# Designing a minibinder against an Actinomycetes glyoxalase

The target is a glyoxalase from Actinomycetes: MHGTIPILPSTDLDRTAAFFATVGFKEEERSEHYLVLGSGDAELHFALQDTATAGQCLVLVVDALALWKRLHEHAVTGVGDVADRAYGLRDFTLVDPDDNQVRIGSPIPSE

The starting binder is: SYIVESVHQVGGLVIVGIRFNGEVYFLVVKEEDVDSKDVFLIPNLDDDSLSEEDEERVKEIAYEIVLYVLEQQQQ

Folding the sequences together gives this model.
Amino acid sequence: MHGTIPILPSTDLDRTAAFFATVGFKEEERSEHYLVLGSGDAELHFALQDTATAGQCLVLVVDALALWKRLHEHAVTGVGDVADRAYGLRDFTLVDPDDNQVRIGSPIPSE
Amino acid sequence: SYIVESVHQVGGLVIVGIRFNGEVYFLVVKEEDVDSKDVFLIPNLDDDSLSEEDEERVKEIAYEIVLYVLEQQQQ
Repeated sequence: MHGTIPILPSTDLDRTAAFFATVGFKEEERSEHYLVLGSGDAELHFALQDTATAGQCLVLVVDALALWKRLHEHAVTGVGDVADRAYGLRDFTLVDPDDNQVRIGSPIPSE
Repeated sequence: SYIVESVHQVGGLVIVGIRFNGEVYFLVVKEEDVDSKDVFLIPNLDDDSLSEEDEERVKEIAYEIVLYVLEQQQQ
């Protein structure tokens, strides 16, 4: 079971789409108040709000380190350090223009 | 009150997303360690989050969900 798709607030869907395009998320669907972005098997959903209370979510990807390296190649701002965590994930954080905290991780390989 | 927003099972981990008092927290249990009842709270960037009492409650909730998930796989 892979859980629910995160829905984060955005005060400007165009700005959100542009930021996440630099991360490698492509626009898959859009309406006046809703934005769906995808990158391979990962999806992020955004709901338009007049004011934003920043949210957080966890995105599981195949290889968090590879993605982290690609973000550095594209000079993306808001990218935290990647590390292997005690709880078994290799992960880093990404902060978007609305201060949403997106943690991106993959399981640390066994042996 | 709380809402279970997500459950992920990947790489020998069970990861539970719980919305508590308007914020989402992520808890991890390593499947090989389920009998020890160790639950990790993934830190968020805003470090003014849960009291020690609330953290303990959220971990307890996550552990019960993990047990339920693992039991459903033993049919």

Every structure and outcome here is a computed view of the interface, not a laboratory measurement.

## The third strand and the long loop

Does Ile42Arg, at a binder loop residue resting against the target's Tyr87 and Arg103, improve recognition? No, predicted recognition is far worse, and the starting design remains the template, the best so far and the base for the next trial. The variant has no reliable placement on the target. A positive charge probably sits poorly beside Arg103, where isoleucine offers a nonpolar surface.

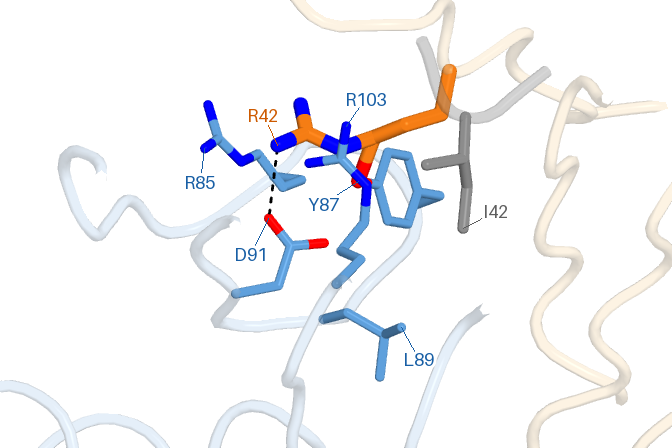
Ile42Arg, with the old side chain gray, the new one orange, and target residues including Tyr87 and Arg103 blue. Only one of the repeated predictions is pictured each time, with dashes for its possible hydrogen bonds; the text follows the consensus of the predictions, so the two can differ.

Is binding increased, decreased or unchanged by Glu23Arg, at a third-strand position with no lasting target contact? Predicted binding increases, and this variant becomes the template. Arg23 only grazes the target's Gln56, and the binder's Pro43 loses its packing against target Tyr87, so the contacts do not explain the gain.

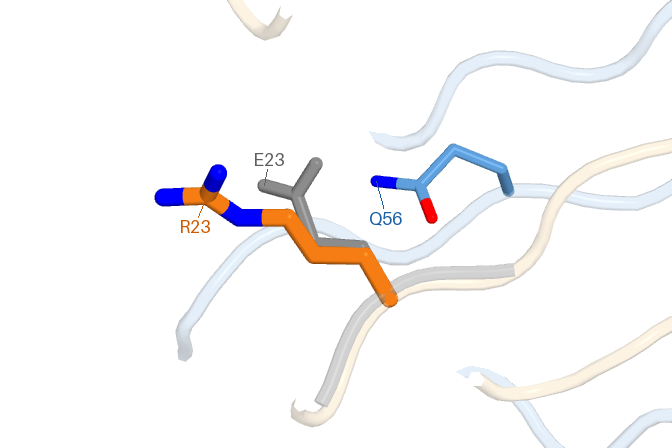
Glu23Arg beside the target's Gln56.

What would happen if Ile42Met replaced the isoleucine lying against the target's Tyr87 and Arg103? Little change is predicted, and the template stays. Methionine keeps both partners and reaches target Leu58, while binder Arg23 settles against Gln56 and Pro43 returns to Tyr87. The site seems to tolerate a flexible nonpolar chain, though added contacts need not bring an advantage.

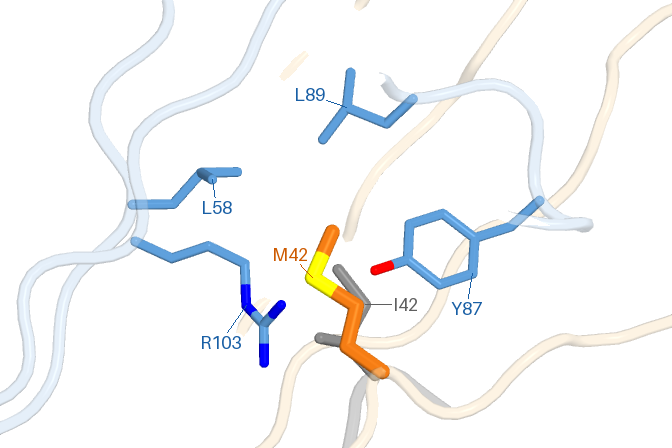
Ile42Met among the target's Leu58, Tyr87, Leu89 and Arg103.

Should Val24Leu with Asn44Arg be a priority, given that Val24's backbone hydrogen-bonds to target Gln56 and Asn44 brushes target Gln101? Not particularly: predicted binding is about the same, and neither is kept. Arg44 hydrogen-bonds to Gln56 and packs against it, and binder Phe26 also meets it, but Leu24 loses the backbone bond. Gains and losses may cancel.

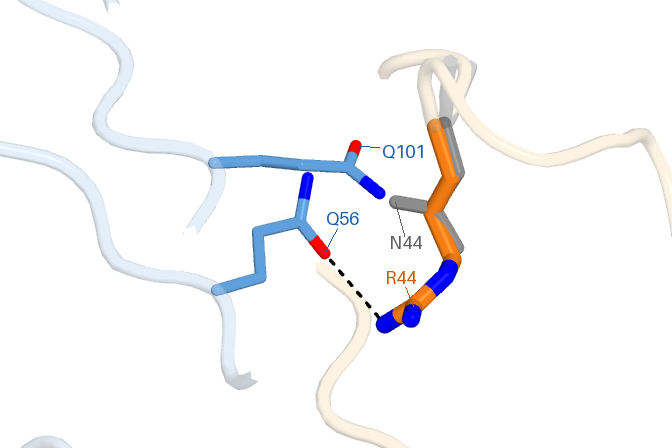
Asn44Arg with the target's Gln56 and Gln101.

## The short loop at position 11 and the long loop

Do Gly11Trp and Asn44Gln, at loop positions that merely skim the target's Pro107 and Gln101 respectively, improve recognition? Yes, modelled recognition improves, and both enter the template. Trp11 spreads over the target's Leu60, Leu89, Ser106 and Pro107, whereas Gln44 only grazes Gln56 and Gln101. Binder Arg23 gains packing against Gln56, and Val10 loses its packing against Pro107. A large ring covering a mostly nonpolar patch is the likeliest reason, although this trial does not separate the substitutions.

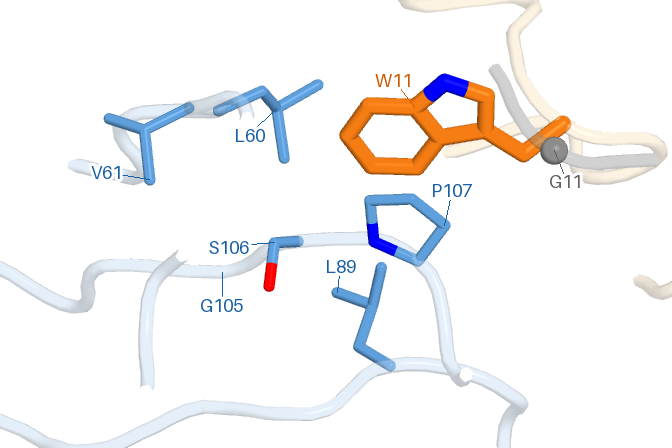
Gly11Trp with target residues including Leu60, Leu89, Ser106 and Pro107.

Does binding rise, fall or hold with Ile15Tyr and Leu45Met, when Ile15 lies on the target's Leu58, Leu60 and Leu89, and Leu45 on its Thr93 and Gln101, with a backbone hydrogen bond to the latter? Predicted binding falls steeply, and the template stands. No dependable bound arrangement emerges. Tyrosine may be too large and polar for the leucine cluster, but methionine could share the blame.

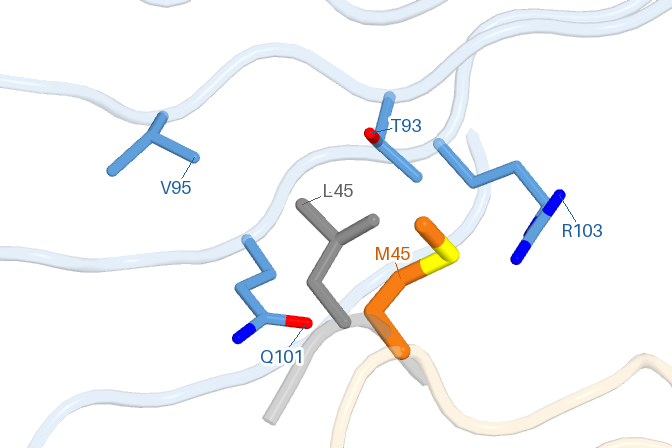
Leu45Met with the target's Thr93, Val95, Gln101 and Arg103.

Suppose Arg23Asn, Lys30Trp, Pro43Trp and Leu45Ser arrived together: what would happen? Arg23 leans on target Gln56, while Lys30 lies along target Tyr87 and hydrogen-bonds to Ala86's backbone. The backbones of Pro43 and Leu45 bond to target Arg103 and Gln101, and Leu45 also covers Thr93. Binding would probably weaken greatly, so none is kept. The binder cannot be placed with confidence, and with so many contacts at stake no single cause stands out.

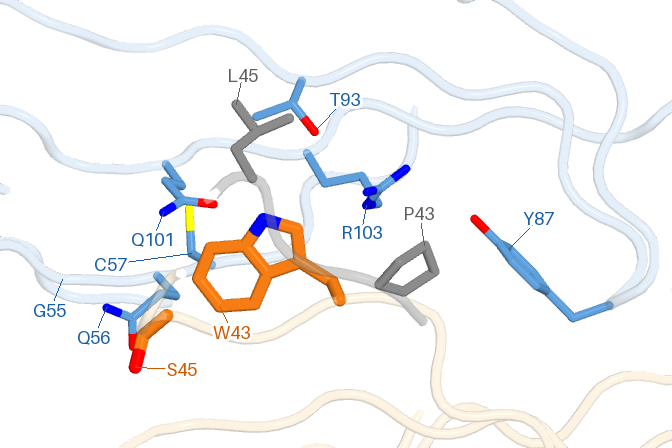
Pro43Trp and Leu45Ser, laid onto the earlier design's pose, near the target's Tyr87, Thr93, Gln101 and Arg103.

Is a binder with His8Tyr, Trp11Ala, Phe40Tyr and Leu45Glu worth prioritizing? On the target, His8 touches Leu60, Trp11 the patch around Leu89 and Pro107, Phe40 both Ala86 and Tyr87, and Leu45 both Thr93 and Gln101. Predicted binding drops sharply, so the variant is set aside. Tyr8 adds packing and a hydrogen bond to target Leu58's backbone, and Tyr40 keeps the same partners. Glu45 trades Gln101 for a hydrogen bond to Thr93 and a salt bridge to target Arg103. Ala11 retains only Pro107, and uncovering that patch plausibly contributes to the loss.

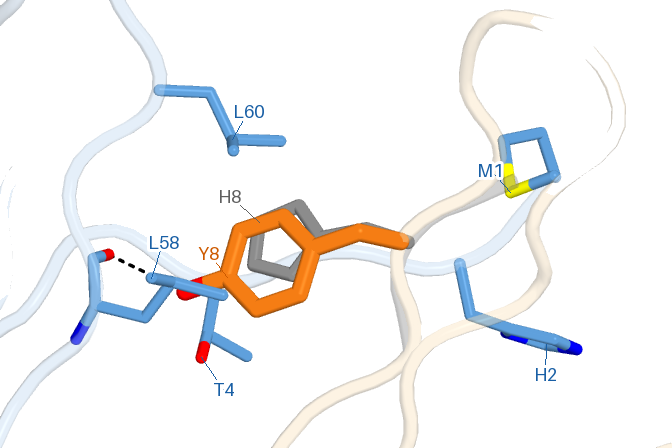
His8Tyr with target residues including Thr4, Leu58 and Leu60.

Does Leu45Glu alone, replacing the leucine on the target's Thr93 and Gln101, give better recognition? No, predicted recognition worsens, and the template is unchanged. Glutamate keeps those contacts and adds a salt bridge to target Arg103, while binder His8 meets target Gly3 and Pro43 meets Tyr87. In this template, the exposed charge pair may not repay the cost of drawing a carboxylate partly out of water.

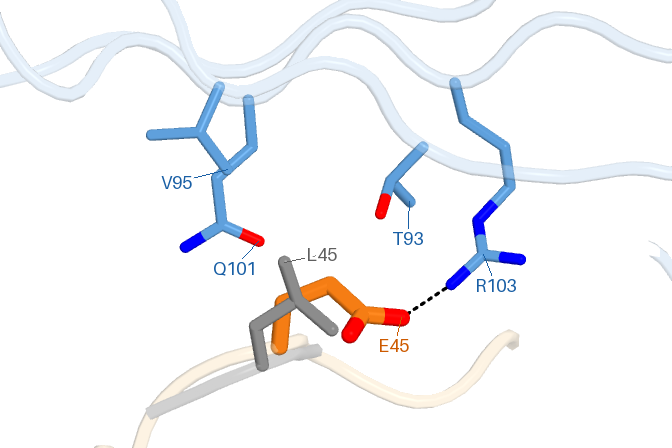
Leu45Glu with the target's Thr93, Val95, Gln101 and Arg103.

Do Phe40Tyr, over the target's Ala86 and Tyr87, and Leu45Phe, over its Thr93 and Gln101, increase binding, decrease it or leave it alone? Computed binding decreases, and both are dropped. Tyr40 has the same partners as before. Phe45 reaches target Val95 but loses the backbone hydrogen bond to Gln101, perhaps because the ring displaces the loop. Either substitution could be responsible.

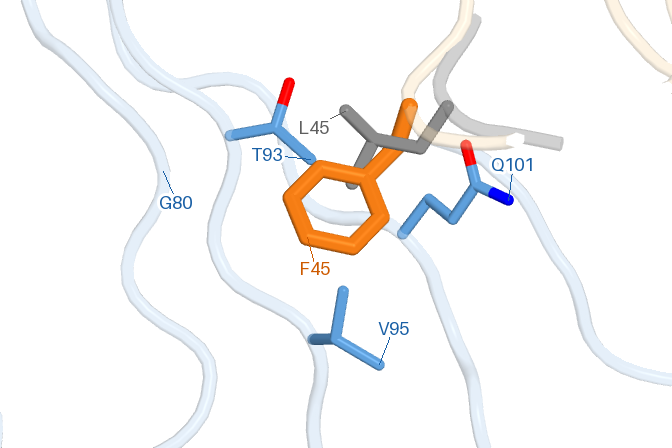
Leu45Phe with the target's Gly80, Thr93, Val95 and Gln101.

What would follow from pairing His8Tyr, beside target Leu60, with Leu45Glu, beside target Thr93 and Gln101? Binding would probably weaken, so the template holds. Tyr8 extends to target Leu58, and Glu45 adds a hydrogen bond to Thr93 and a salt bridge to Arg103. The loss resembles that of Leu45Glu alone, suggesting that the tyrosine offers no rescue.

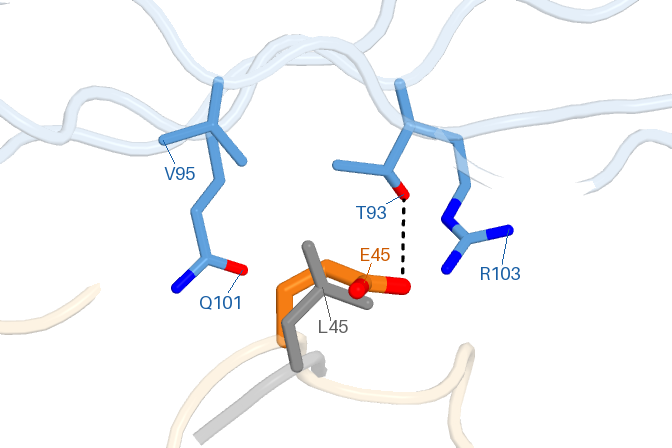
Leu45Glu beside target residues Thr93, Val95, Gln101 and Arg103.

## The second and third strands and nearby loops

Should Val24Leu with Ile42Tyr be made first, given Val24's backbone bond to target Gln56 and Ile42's seat against target Tyr87 and Arg103? No, expected binding falls a long way, and the pair is discarded. The binder's position becomes uncertain. Since an earlier pair tolerates Leu24, suspicion falls on the rigid, bulky tyrosine, though the leucine may behave differently here.

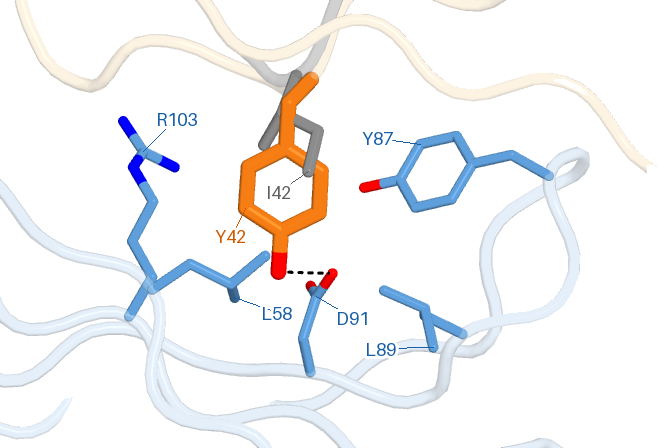
Ile42Tyr with target residues including Leu58, Tyr87 and Arg103.

Is recognition improved by Trp11Gly, Val24Leu, Phe40His and Gln44Arg? On the target, Trp11 covers the Leu89 and Pro107 patch, Val24 bonds to Gln56, Phe40 rests on Ala86 and Tyr87, and Gln44 skims Gln56 and Gln101. Predicted recognition worsens, and none carries forward. His40 keeps its partners and Arg44 hydrogen-bonds to Gln56, but binder Arg23 and Leu24 loosen from that glutamine. Gly11 hardly reaches Pro107, and binder Val10's return there is probably a poor replacement for the ring.

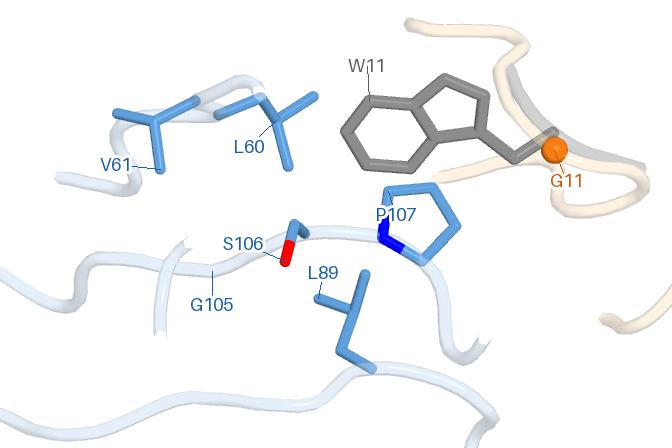
Trp11Gly with target residues including Leu60, Leu89 and Pro107.

Is binding stronger, weaker or the same with Trp11Lys and Pro43Trp, which replace the ring on the target's nonpolar patch and the proline whose backbone bonds to target Arg103? It is predicted to be much weaker, and the template stays. No trustworthy complex forms in the prediction. Lysine would put a charge on a greasy surface, and losing proline may loosen the loop, but the effects cannot be separated.

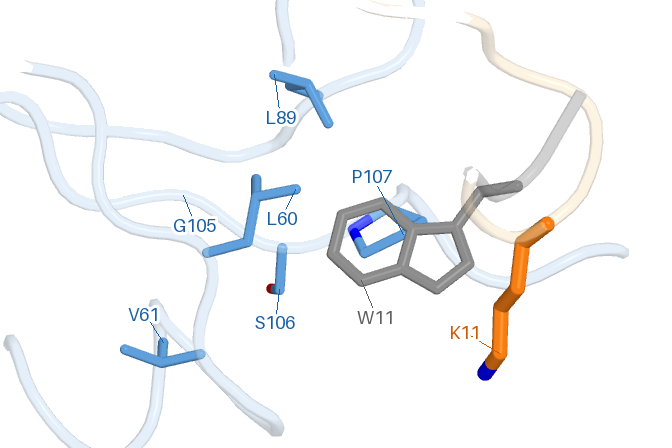
Trp11Lys with target residues including Leu60, Leu89, Ser106 and Pro107.

What if Leu13Tyr, against the target's Gly88 and Leu89, were combined with Leu45Asn, against its Thr93 and Gln101? Binding would likely weaken severely, and neither is adopted. The variant finds no convincing position. Both substitutions replace leucine with something more polar, so nonpolar packing may suffer at either site.

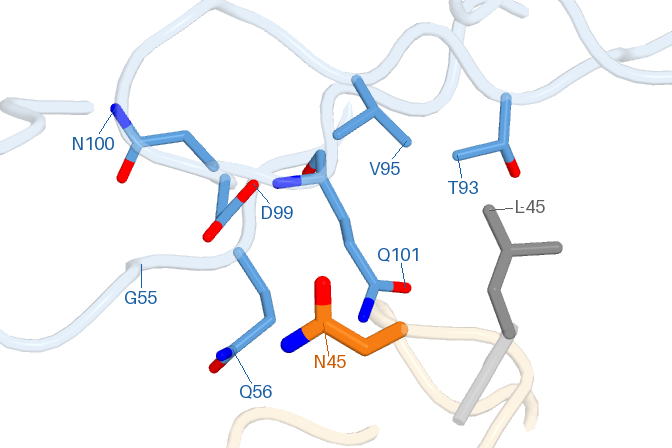
Leu45Asn, laid onto the earlier design's pose, near the target's Thr93, Val95 and Gln101.

## The first and third strands

Do Val7Asp and Arg23Asn deserve priority, where Val7 lightly touches the target's His2 and Gly3 and Arg23 lies against its Gln56? No, predicted binding falls heavily, leaving the template in place. Asp7 makes the same faint contacts, and Asn23 lets go of Gln56, which hydrogen-bonds to binder Gln44 instead. These modest shifts hardly explain the loss. Aspartate and asparagine both tend to be poor strand formers, so the binder's sheet may be less stable.

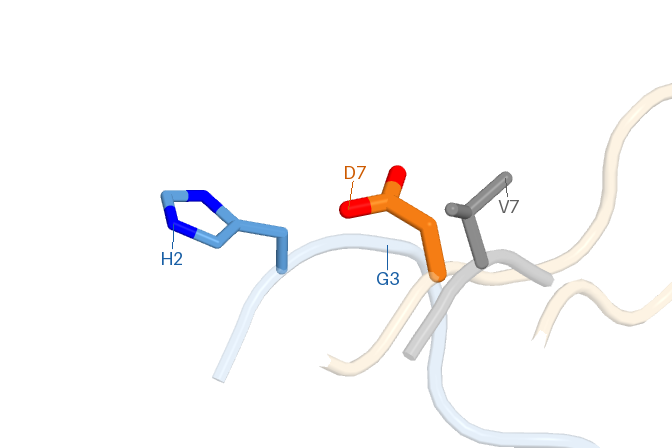
Val7Asp beside the target's His2 and Gly3.

Do Ser6Gln, Val7Tyr, Ile42Met and Leu45Glu together confer better recognition? On the target, Ser6 grazes Thr4, Val7 grazes His2 and Gly3, Ile42 rests on Tyr87 and Arg103, and Leu45 holds Thr93 and Gln101. Predicted recognition improves, and all four join the template.

Gln6 packs against target Pro6 and Cys57 and hydrogen-bonds to Leu58's backbone, while Tyr7 pairs backbone to backbone with Thr4. Met42 lies on target Leu58 and Tyr87, and Glu45 hydrogen-bonds to Thr93. Binder His8, Phe26 and Pro43 gain packing, while Leu13 leaves target Gly88. Since Ile42Met alone is neutral and Leu45Glu alone unfavorable, the closer fit of the first strand is the likely source, though neither substitution there is tested singly.

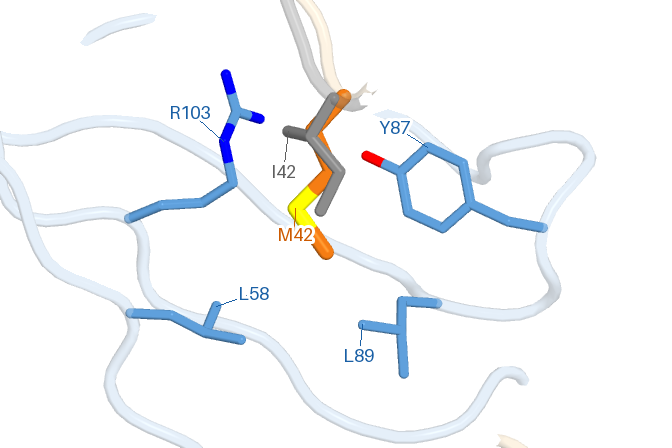
Ile42Met with the target's Leu58, Tyr87, Leu89 and Arg103.

Does Val24Leu by itself, at the valine whose backbone bonds to target Gln56, raise binding, lower it or leave it level? Modelled binding is far lower, so valine stays. Leu24 keeps the bond and adds packing against Gln56, whose backbone now bonds to binder Gln6. However, binder Gln6, His8 and Arg23 lose their packing against target Pro6, Gly3 and Gln56, respectively. The longer side chain may disturb this template's particular fit, which would explain why an earlier design tolerates it alongside Arg44.

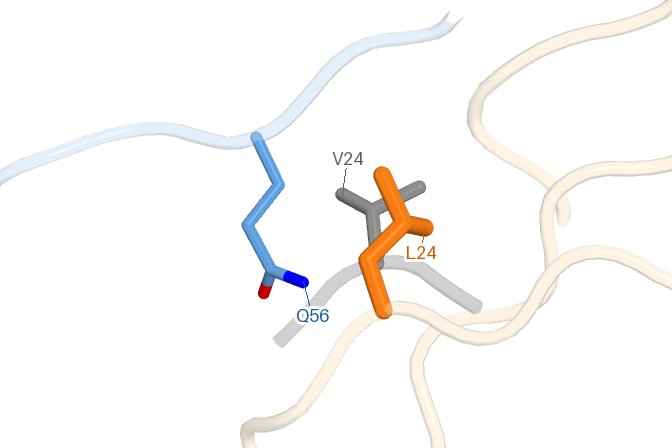
Val24Leu beside the target's Gln56.

What would Val10Ile do, at a first-strand valine now in only glancing contact with target Leu60? Predicted binding hardly changes, and the template is retained. Isoleucine touches Leu60 just as lightly, so its extra carbon apparently finds little to cover.

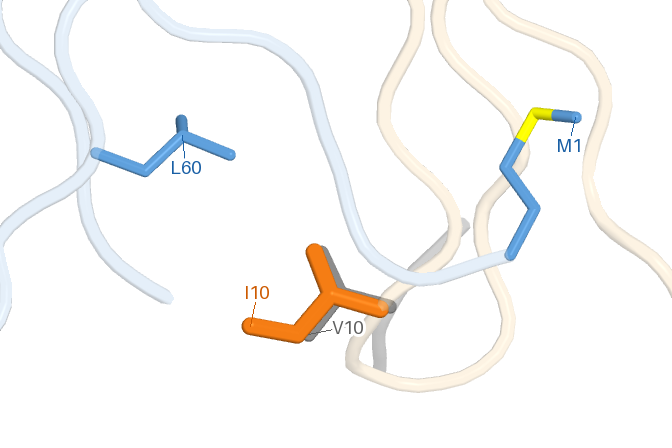
Val10Ile with the target's Met1 and Leu60.

## The whole interface

The best design overall carries Ser6Gln, Val7Tyr, Gly11Trp, Glu23Arg, Ile42Met, Asn44Gln and Leu45Glu. It has a confidently modelled interface and is predicted to be far better than the start.

Its sequence is: SYIVEQYHQVWGLVIVGIRFNGRVYFLVVKEEDVDSKDVFLMPQEDDDSLSEEDEERVKEIAYEIVLYVLEQQQQ

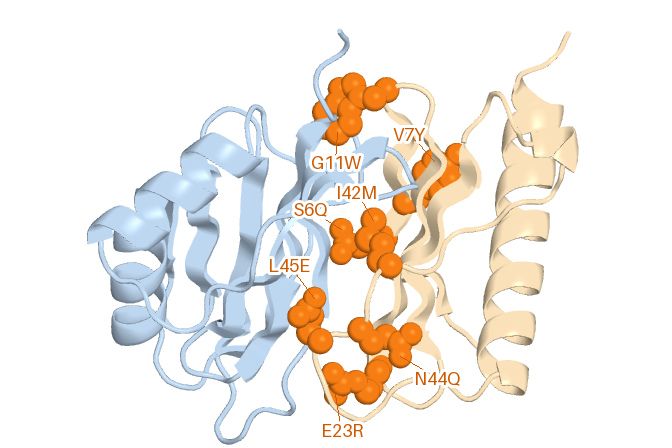
The final complex, with the target pale blue, the binder pale orange, and side chains that differ from the start as orange spheres.

What does this target want from a binder? The predictions favor nonpolar cover for its Leu58, Leu60, Leu89 and Pro107, supplied by a large aromatic at binder position 11 together with Leu13, Ile15 and Phe26. Around the target's Tyr87, favored designs keep Val28, Lys30, Phe40 and Pro43, with isoleucine or methionine at 42. Hydrogen bonds involving backbone complete the fit, linking binder Gln6, Tyr7, Val24, Lys30 and Pro43 to target Leu58, Thr4, Gln56, Ala86 and Arg103, respectively. Arginine is preferred to glutamate at binder position 23. At 45, leucine beats glutamate in a direct comparison, although glutamate is accommodated alongside Gln6, Tyr7 and Met42.

The predictions disfavor arginine at binder position 42 and, in the final setting, leucine at 24. Less certainly, because these come only in combinations, they discourage removing Trp11, placing tyrosine at 13, 15 or 42 or tryptophan at 43, and putting aspartate at 7 or asparagine at 23. They favor keeping the existing packing and backbone bonds intact, and do not reliably reward an extra contact or salt bridge.